Target, a ribonuclease HI family protein from Mesoaciditogaceae: MLNVSDEILIRTDGGSNPNPGNAGCAFTVEQEGKLLCAHCEYVGIKTNNQAEYMALIMAIEYVKSNSMLKKKDILVLSDSQLLVNQMNGEYKVKSEEIKILWSKVMKLIAGMSVTFKWISRDENHVSDFLVRFVRGEKHLE

Starting design, a 71-residue minibinder: DEEERRAREKMEELKRIVKEFKESEESEEERELYRELEYLVEILAGMESYKSLSRLIDRAINRARAVRRRQ

Predicted starting complex, target first:
Amino acid sequence: MLNVSDEILIRTDGGSNPNPGNAGCAFTVEQEGKLLCAHCEYVGIKTNNQAEYMALIMAIEYVKSNSMLKKKDILVLSDSQLLVNQMNGEYKVKSEEIKILWSKVMKLIAGMSVTFKWISRDENHVSDFLVRFVRGEKHLE
Amino acid sequence: DEEERRAREKMEELKRIVKEFKESEESEEERELYRELEYLVEILAGMESYKSLSRLIDRAINRARAVRRRQ
């Protein structure tokens, strides 16, 4: 019997260079190997960790706005071990800035079926590219 | 719908621009941008809808045009 997943896969990434500095956020959404959405956004001066959480918030808000997606099982893939471990309750959230963002994610996902899994940077190429792409627009001035 | 039609037209324009860059070896800046744009086109290939991507596609087109004008 073939196992066919109809999970919604969300890949996220966020980053700044320098840290803190000009930051980008990106996410993709896919189902059954088909890309449903891709987004990237310049978010101003942020730390890497702020950008990672902001990207996650943007992705969840997208899914919540879509009645066909929000009721599905959702798998979030991130190459931020800190974010994944904090969302899974393995690490404490000590920074007040991050605690605000973490709390917003927790509120947004209430009543949804969301799982968080770490992936290597090599497995997150698209999101990583989109972050660099949107930050590159700012550099052209 | 009209937004989707316009977005698809922009996507076709981006594909055309990437092909033109591939056929040109004018500067390192153009070659670096070509690699980025080629990858972006690959990411977006085969999507059923492009209207949510219209802004990203516009940004890519504008960057390509700006680089071409500087040479």

The site on the target had two parts. A helix presented the nonpolar side chains of Val126, Phe129, Leu130 and Phe133, followed by Glu137 and a loop bearing His139 and Leu140. Beside it, a strand ran from Lys34 to Glu41. The starting binder met this surface with its second and third helices and the loop between them. All structures and binding effects described here were computed, and none was measured in a laboratory.

## Mutant 1

With Tyr39→Glu and Met47→Gly in the binder, computed binding stayed about level, so the starting design was kept. Glu39 lay against target Phe129, as the tyrosine had. Methionine had covered target Leu35 and Leu36, whereas glycine only grazed Leu35. Nearby, binder Glu48 and Ser52 formed hydrogen bonds to the target strand's backbone, which may have offset the lost packing.

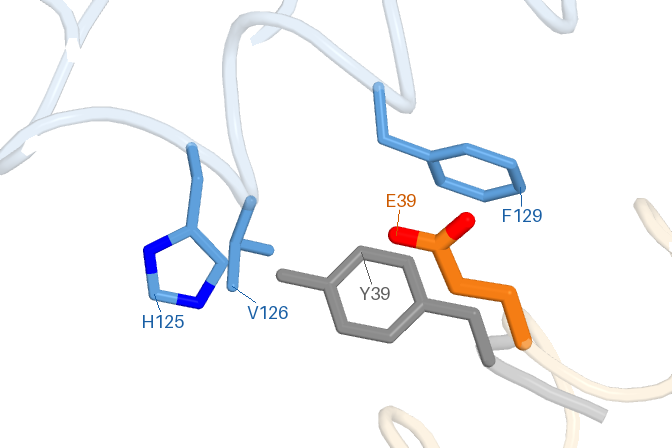
Tyr39→Glu beside target His125, Val126 and Phe129, with the old side chain in gray, the new one in orange and target residues in blue. In every panel, a dashed line is a polar contact in that particular model; the text goes by what most predictions agree on, which may be fewer bonds.

## Mutant 2

Glu36→Gln and Arg59→Lys came out ahead in the prediction, and this became the best design so far. Binder Gln36 touched both target Phe129 and Phe133, where glutamate had reached only Phe129. A neutral amide plausibly suited these rings better than a negative charge. Lys59 gave up the arginine's hydrogen bond to the backbone of target Cys40, but rested against that residue and formed a salt bridge with target Glu137. Either mutation could have supplied the gain.

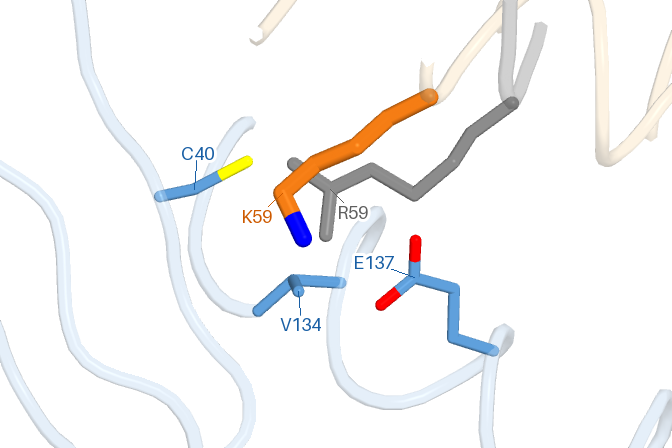
Arg59→Lys with target Cys40, Val134 and Glu137.

## Mutant 3

The pair Ile43→Leu and Asn62→Arg was predicted to improve binding, and both were carried forward. Binder Leu43 kept the isoleucine's contact with target Val126 and lost the one with Phe129. Binder position 62 had no stable contact before or after. The contacts did not explain the gain, although both new residues generally favor a helix more than those they replaced.

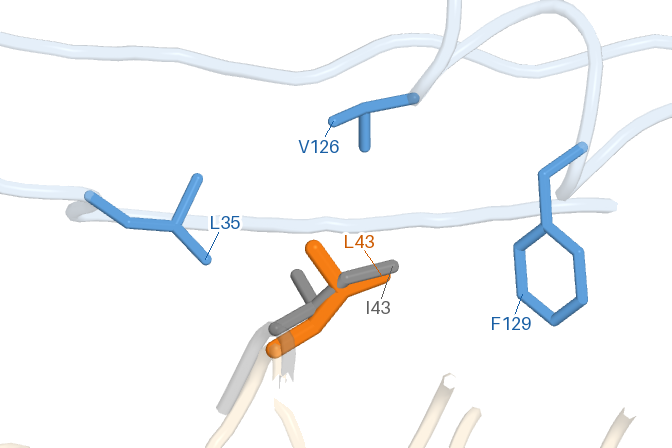
Ile43→Leu near target Leu35, Val126 and Phe129.

## Mutant 4

Ser52→Phe with Arg63→Leu sent computed binding down, and neither was kept. Binder Ser52 had hydrogen-bonded to the backbone of target Leu36, and Arg63 to that of target Phe133. The nonpolar replacements could make neither bond. Phe52 leaned on target Tyr62 instead, while Leu63 lay against target Phe133, Glu137 and Leu140. The new packing apparently did not make up for the polar contacts.

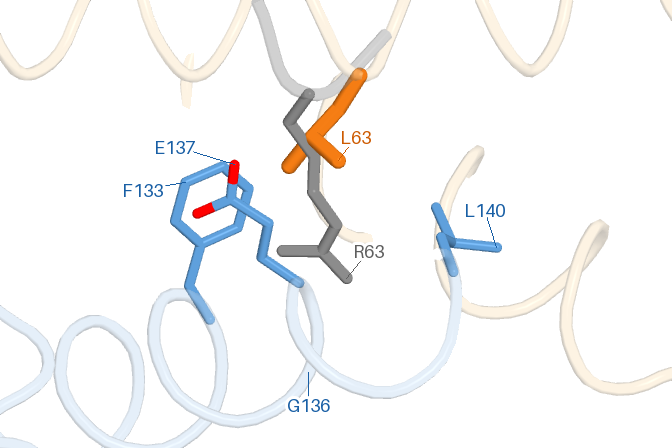
Arg63→Leu among target Phe133, Gly136, Glu137 and Leu140.

## Mutant 5

Tyr39→Glu, made alone, fell far behind the best design so far in the prediction and was dropped. Both side chains touched target Phe129, so the contacts did not account for the loss. An aromatic ring may cover phenylalanine better than a carboxylate can, but the same mutation had brought no net loss in mutant 1, which suggested that its cost depended on the surrounding sequence.

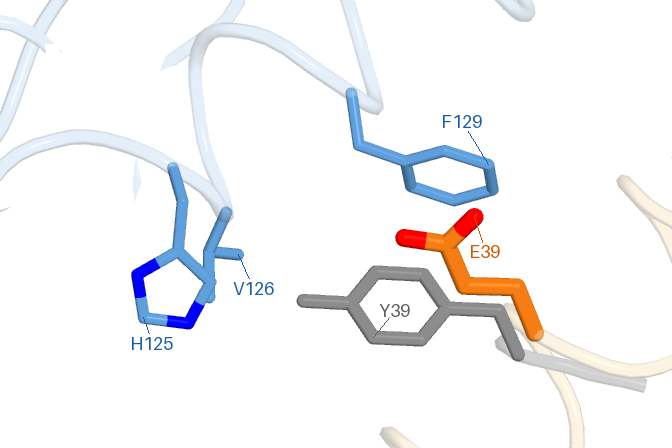
Tyr39→Glu next to target His125, Val126 and Phe129.

## Mutant 6

Leu33→Ile and Arg63→Glu were predicted to impair binding severely, and were discarded. Binder residue 33 exchanged a glancing contact with target Phe133 for packing against His139. Glu63 touched target Phe133 and His139 but lacked the arginine's backbone hydrogen bond, and the salt bridge from binder Lys59 to target Glu137 disappeared. A negative charge near Glu137 was a plausible cause, though it was not tested alone.

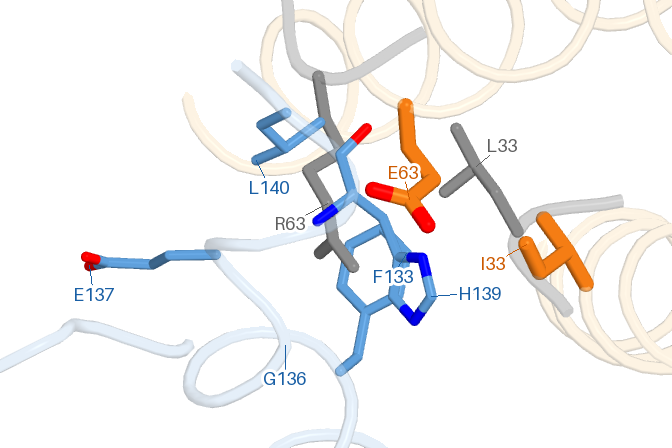
Arg63→Glu and Leu33→Ile with target Phe133, Gly136, Glu137, His139 and Leu140.

## Mutant 7

Computed binding hardly moved with Met47→Ile and Leu53→Gln, leaving the best design so far in place. Binder Ile47 added target Leu36 to the methionine's contact with Leu35. Gln53 lay on target Cys37 and Ala38, as leucine had, and also hydrogen-bonded to the Ala38 backbone. Binder Leu56, meanwhile, lost touch with target Leu130, and the rearranged contacts brought no net benefit.

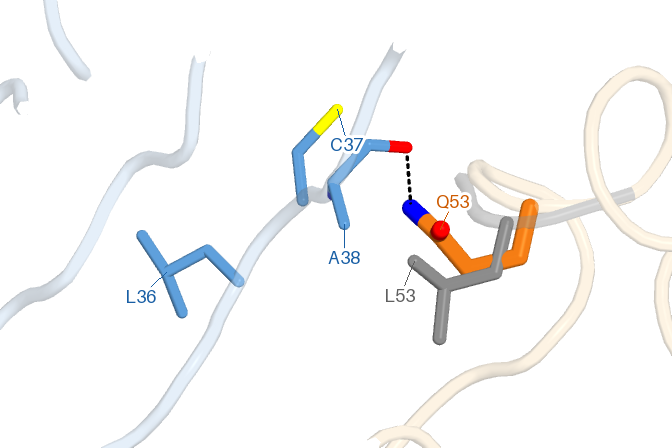
Leu53→Gln beside target Leu36, Cys37 and Ala38.

## Mutant 8

Computed binding went up with Met11→Leu and Ala64→Ile, making this the best design so far. Neither position, in the binder's first and third helices respectively, had a lasting contact with the target before or after. The interface nevertheless shifted. Binder Leu40, Leu43 and Met47 gained target Phe133, Leu35 and Ala38, in that order, while binder Leu37, Ser52 and Leu53 lost contacts. The mutations may have acted indirectly, by altering how the binder's helices sat together.

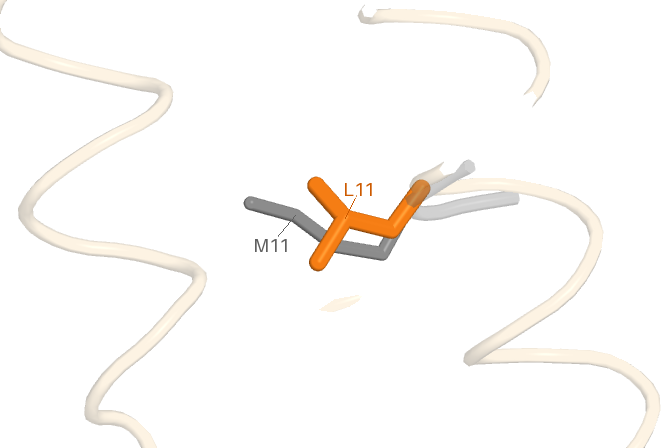
Met11→Leu, with no target residue close enough to be drawn.

## Mutant 9

Met47→Leu, a single mutation in the binder's loop, came out ahead in the prediction and was retained. Methionine had been resting on target Ala38, whereas leucine spanned Leu35, Cys37 and Ala38. Its branched, less flexible side chain seemed to fit this nonpolar stretch of the strand more snugly. Binder Arg55 also gained a hydrogen bond to target His39.

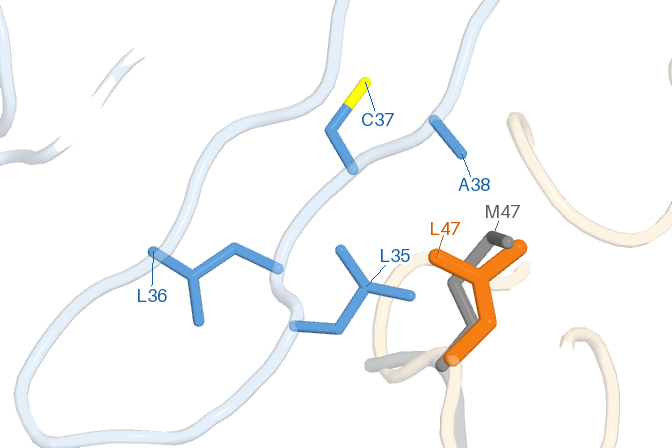
Met47→Leu along target Leu35, Leu36, Cys37 and Ala38.

## Mutant 10

Tyr39→Glu together with Leu53→Ile finished about even in the prediction, and neither was adopted. Binder residue 39 remained against target Phe129, residue 53 had no consistent target contact in either form, and binder Arg55 lost its hydrogen bond to target His39. Glutamate at 39 had now been tolerated in two pairings and been very costly alone, a difference the contacts left unexplained.

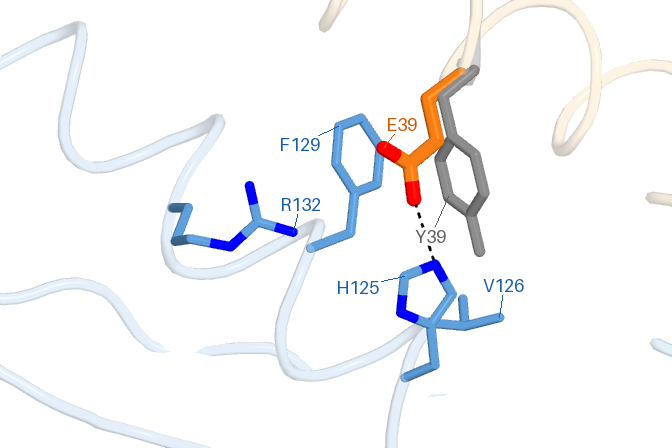
Tyr39→Glu with target His125, Val126, Phe129 and Arg132.

## Mutant 11

Tyr39→Trp and Leu40→Lys drove computed binding far down, and both were rejected. The binder could no longer be placed reliably, so its new contacts were unknown. Its Tyr39 had touched target Phe129, and its Leu40 both Phe129 and Phe133. A charged lysine probably suited those rings poorly, although the bulk of tryptophan could also have interfered.

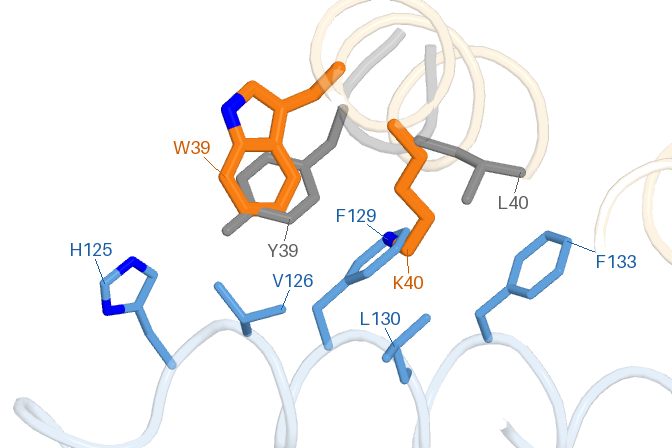
Leu40→Lys and Tyr39→Trp laid onto the earlier design's pose, with target His125, Val126, Phe129, Leu130 and Phe133.

## Mutant 12

Val41→Leu with Leu47→Ile was predicted to leave binding essentially unchanged, so the best design so far stood. Binder residue 41 made no steady contact with the target either way. Ile47 held on to target Leu35 but lost the leucine's contacts with Cys37 and Ala38. In this pairing, at least, the narrower coverage of the strand carried no clear cost.

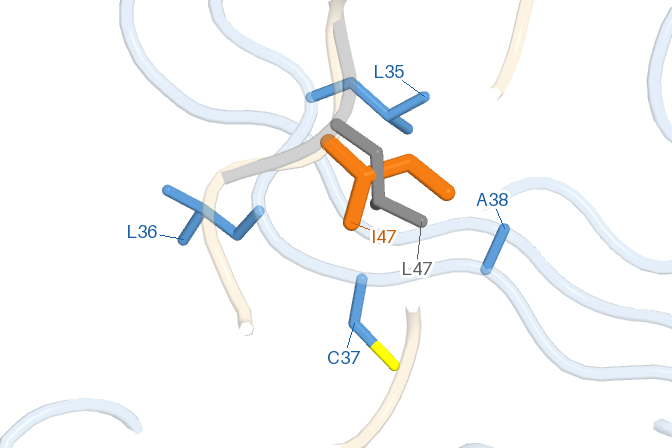
Leu47→Ile near target Leu35, Leu36, Cys37 and Ala38.

## Mutant 13

Leu43→Ser and Leu56→Ala came out far behind in the prediction and were set aside. No dependable binding arrangement emerged. Binder Leu43 had linked the two parts of the site by touching target Leu35, Val126 and Leu130, while Leu56 had covered target Ala38. Shrinking both probably left gaps in the nonpolar interface, but their separate shares could not be told.

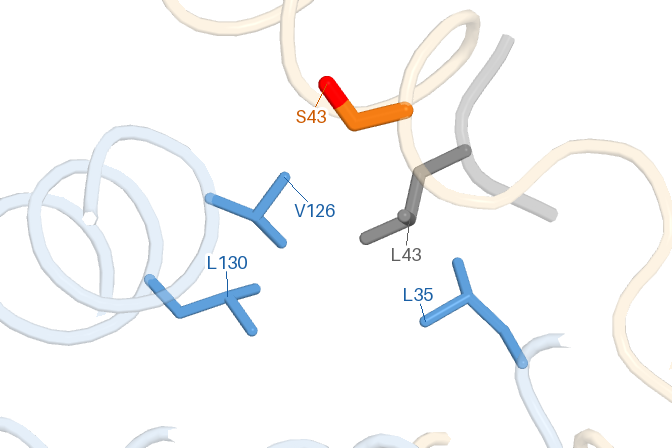
Leu43→Ser with target Leu35, Val126 and Leu130.

## Mutant 14

Leu47→Ser plus Arg63→Val was predicted to impair binding greatly, and was not kept. The binder's position became uncertain. Serine was likely too small and polar to replace leucine over target Leu35, Cys37 and Ala38, though glycine had been tolerated there in mutant 1. Valine could not reproduce the arginine's hydrogen bond to the target Phe133 backbone, and had far less reach toward Gly136 and Glu137.

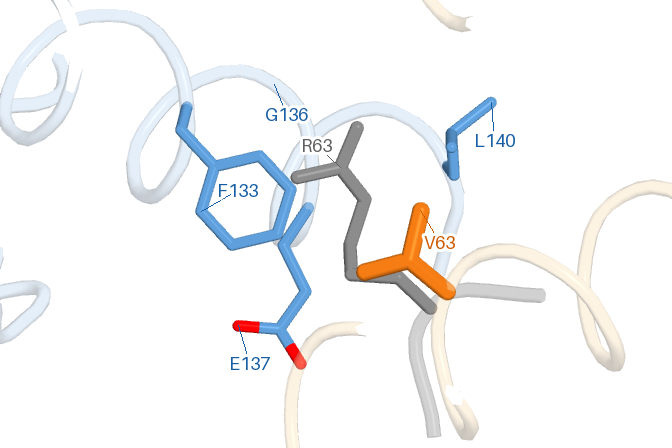
Arg63→Val beside target Phe133, Gly136, Glu137 and Leu140.

## Mutant 15

Computed binding went sharply down with Leu40→Gly and Arg55→Trp, and the best design so far was unchanged. The complex was too uncertain to read contacts from. Glycine removed the side chain that had met target Phe129 and Phe133, and may also have weakened the binder's second helix. Tryptophan replaced a flexible arginine that had lain against target His39 and hydrogen-bonded to it. Either change could have been responsible.

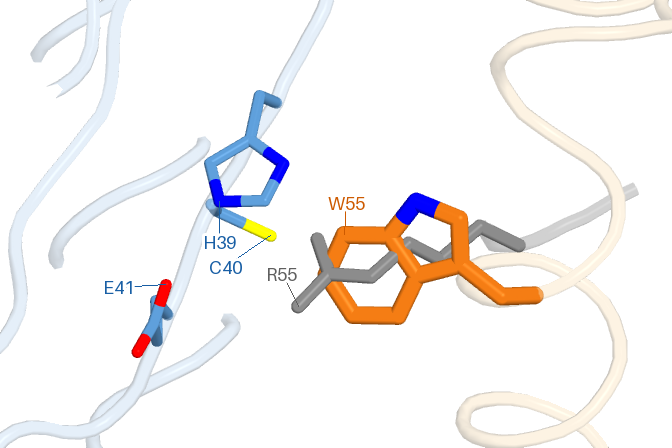
Arg55→Trp laid onto the earlier design's pose, with target His39, Cys40 and Glu41.

## Mutant 16

Leu40→Phe and Ser52→Asp came out behind in the prediction, and neither was carried forward. Binder Phe40 kept target Phe129 and Phe133 and added Leu130, while binder Leu37 regained Phe133. Asp52, like the serine, was listed as hydrogen-bonding to the backbone of target Ala38. These contacts offered no clear reason for the decline, though crowding by the ring or partial burial of the acid was possible.

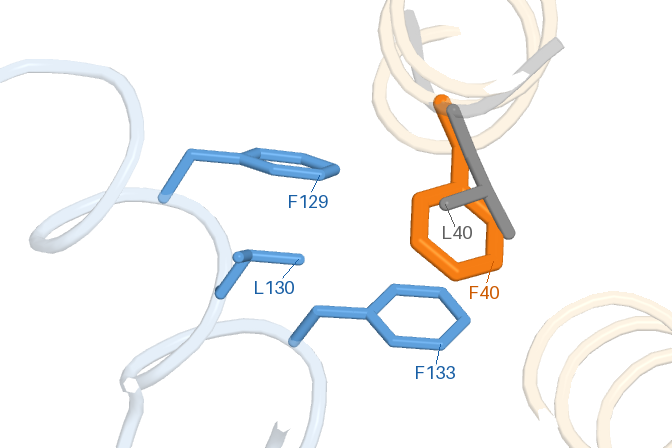
Leu40→Phe among target Phe129, Leu130 and Phe133.

## The final design

The best design overall was mutant 9: DEEERRAREKLEELKRIVKEFKESEESEEERELYRQLEYLVELLAGLESYKSLSRLIDKAIRRIRAVRRRQ

It carried Met11→Leu, Glu36→Gln, Ile43→Leu, Met47→Leu, Arg59→Lys, Asn62→Arg and Ala64→Ile. It came out far ahead of the starting design in the prediction, and its interface was modelled with confidence.

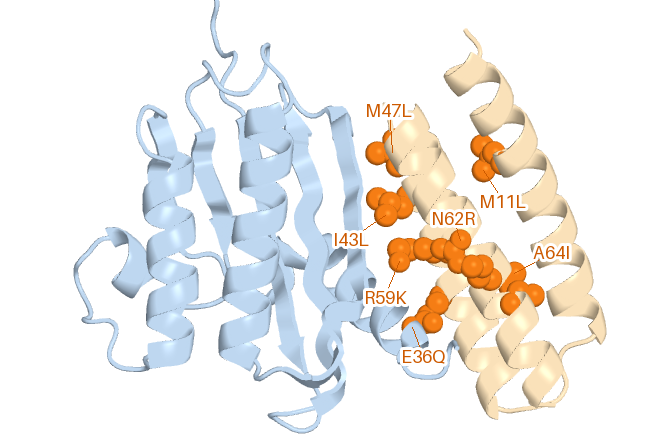
The whole final complex, with the target in pale blue, the binder in pale orange and the side chains that differ from the start as orange spheres.

## What the target wants from a binder

The predictions favored a nonpolar center built from binder leucines: Leu40 on target Phe129 and Phe133, Leu43 between the target's helix and strand, and Leu47 and Leu56 on the strand. Leucine at 47 was the only gain traced to a single mutation. Beside the target's phenylalanines, neutral Gln36 and aromatic Tyr39 were the preferred choices, although the need for tyrosine varied with context.

Around that center, the favored design made polar contacts. The backbone of binder Glu48 and Ser49 paired with that of target Leu35 and Leu36, and binder Ser52 bonded to the target Ala38 backbone. Long, basic binder side chains completed the rim, with Arg55 at target His39, Lys59 at Glu137 and Arg63 at the Phe133 backbone.

The predictions argued against small or charged residues at binder position 40, shrinking Leu43 and Leu56 together, and replacing Ser52 or Arg63, with the caveat that all of these were tested in pairs. Extra contacts did not guarantee better computed binding, and one gain came entirely from positions with no steady target contact.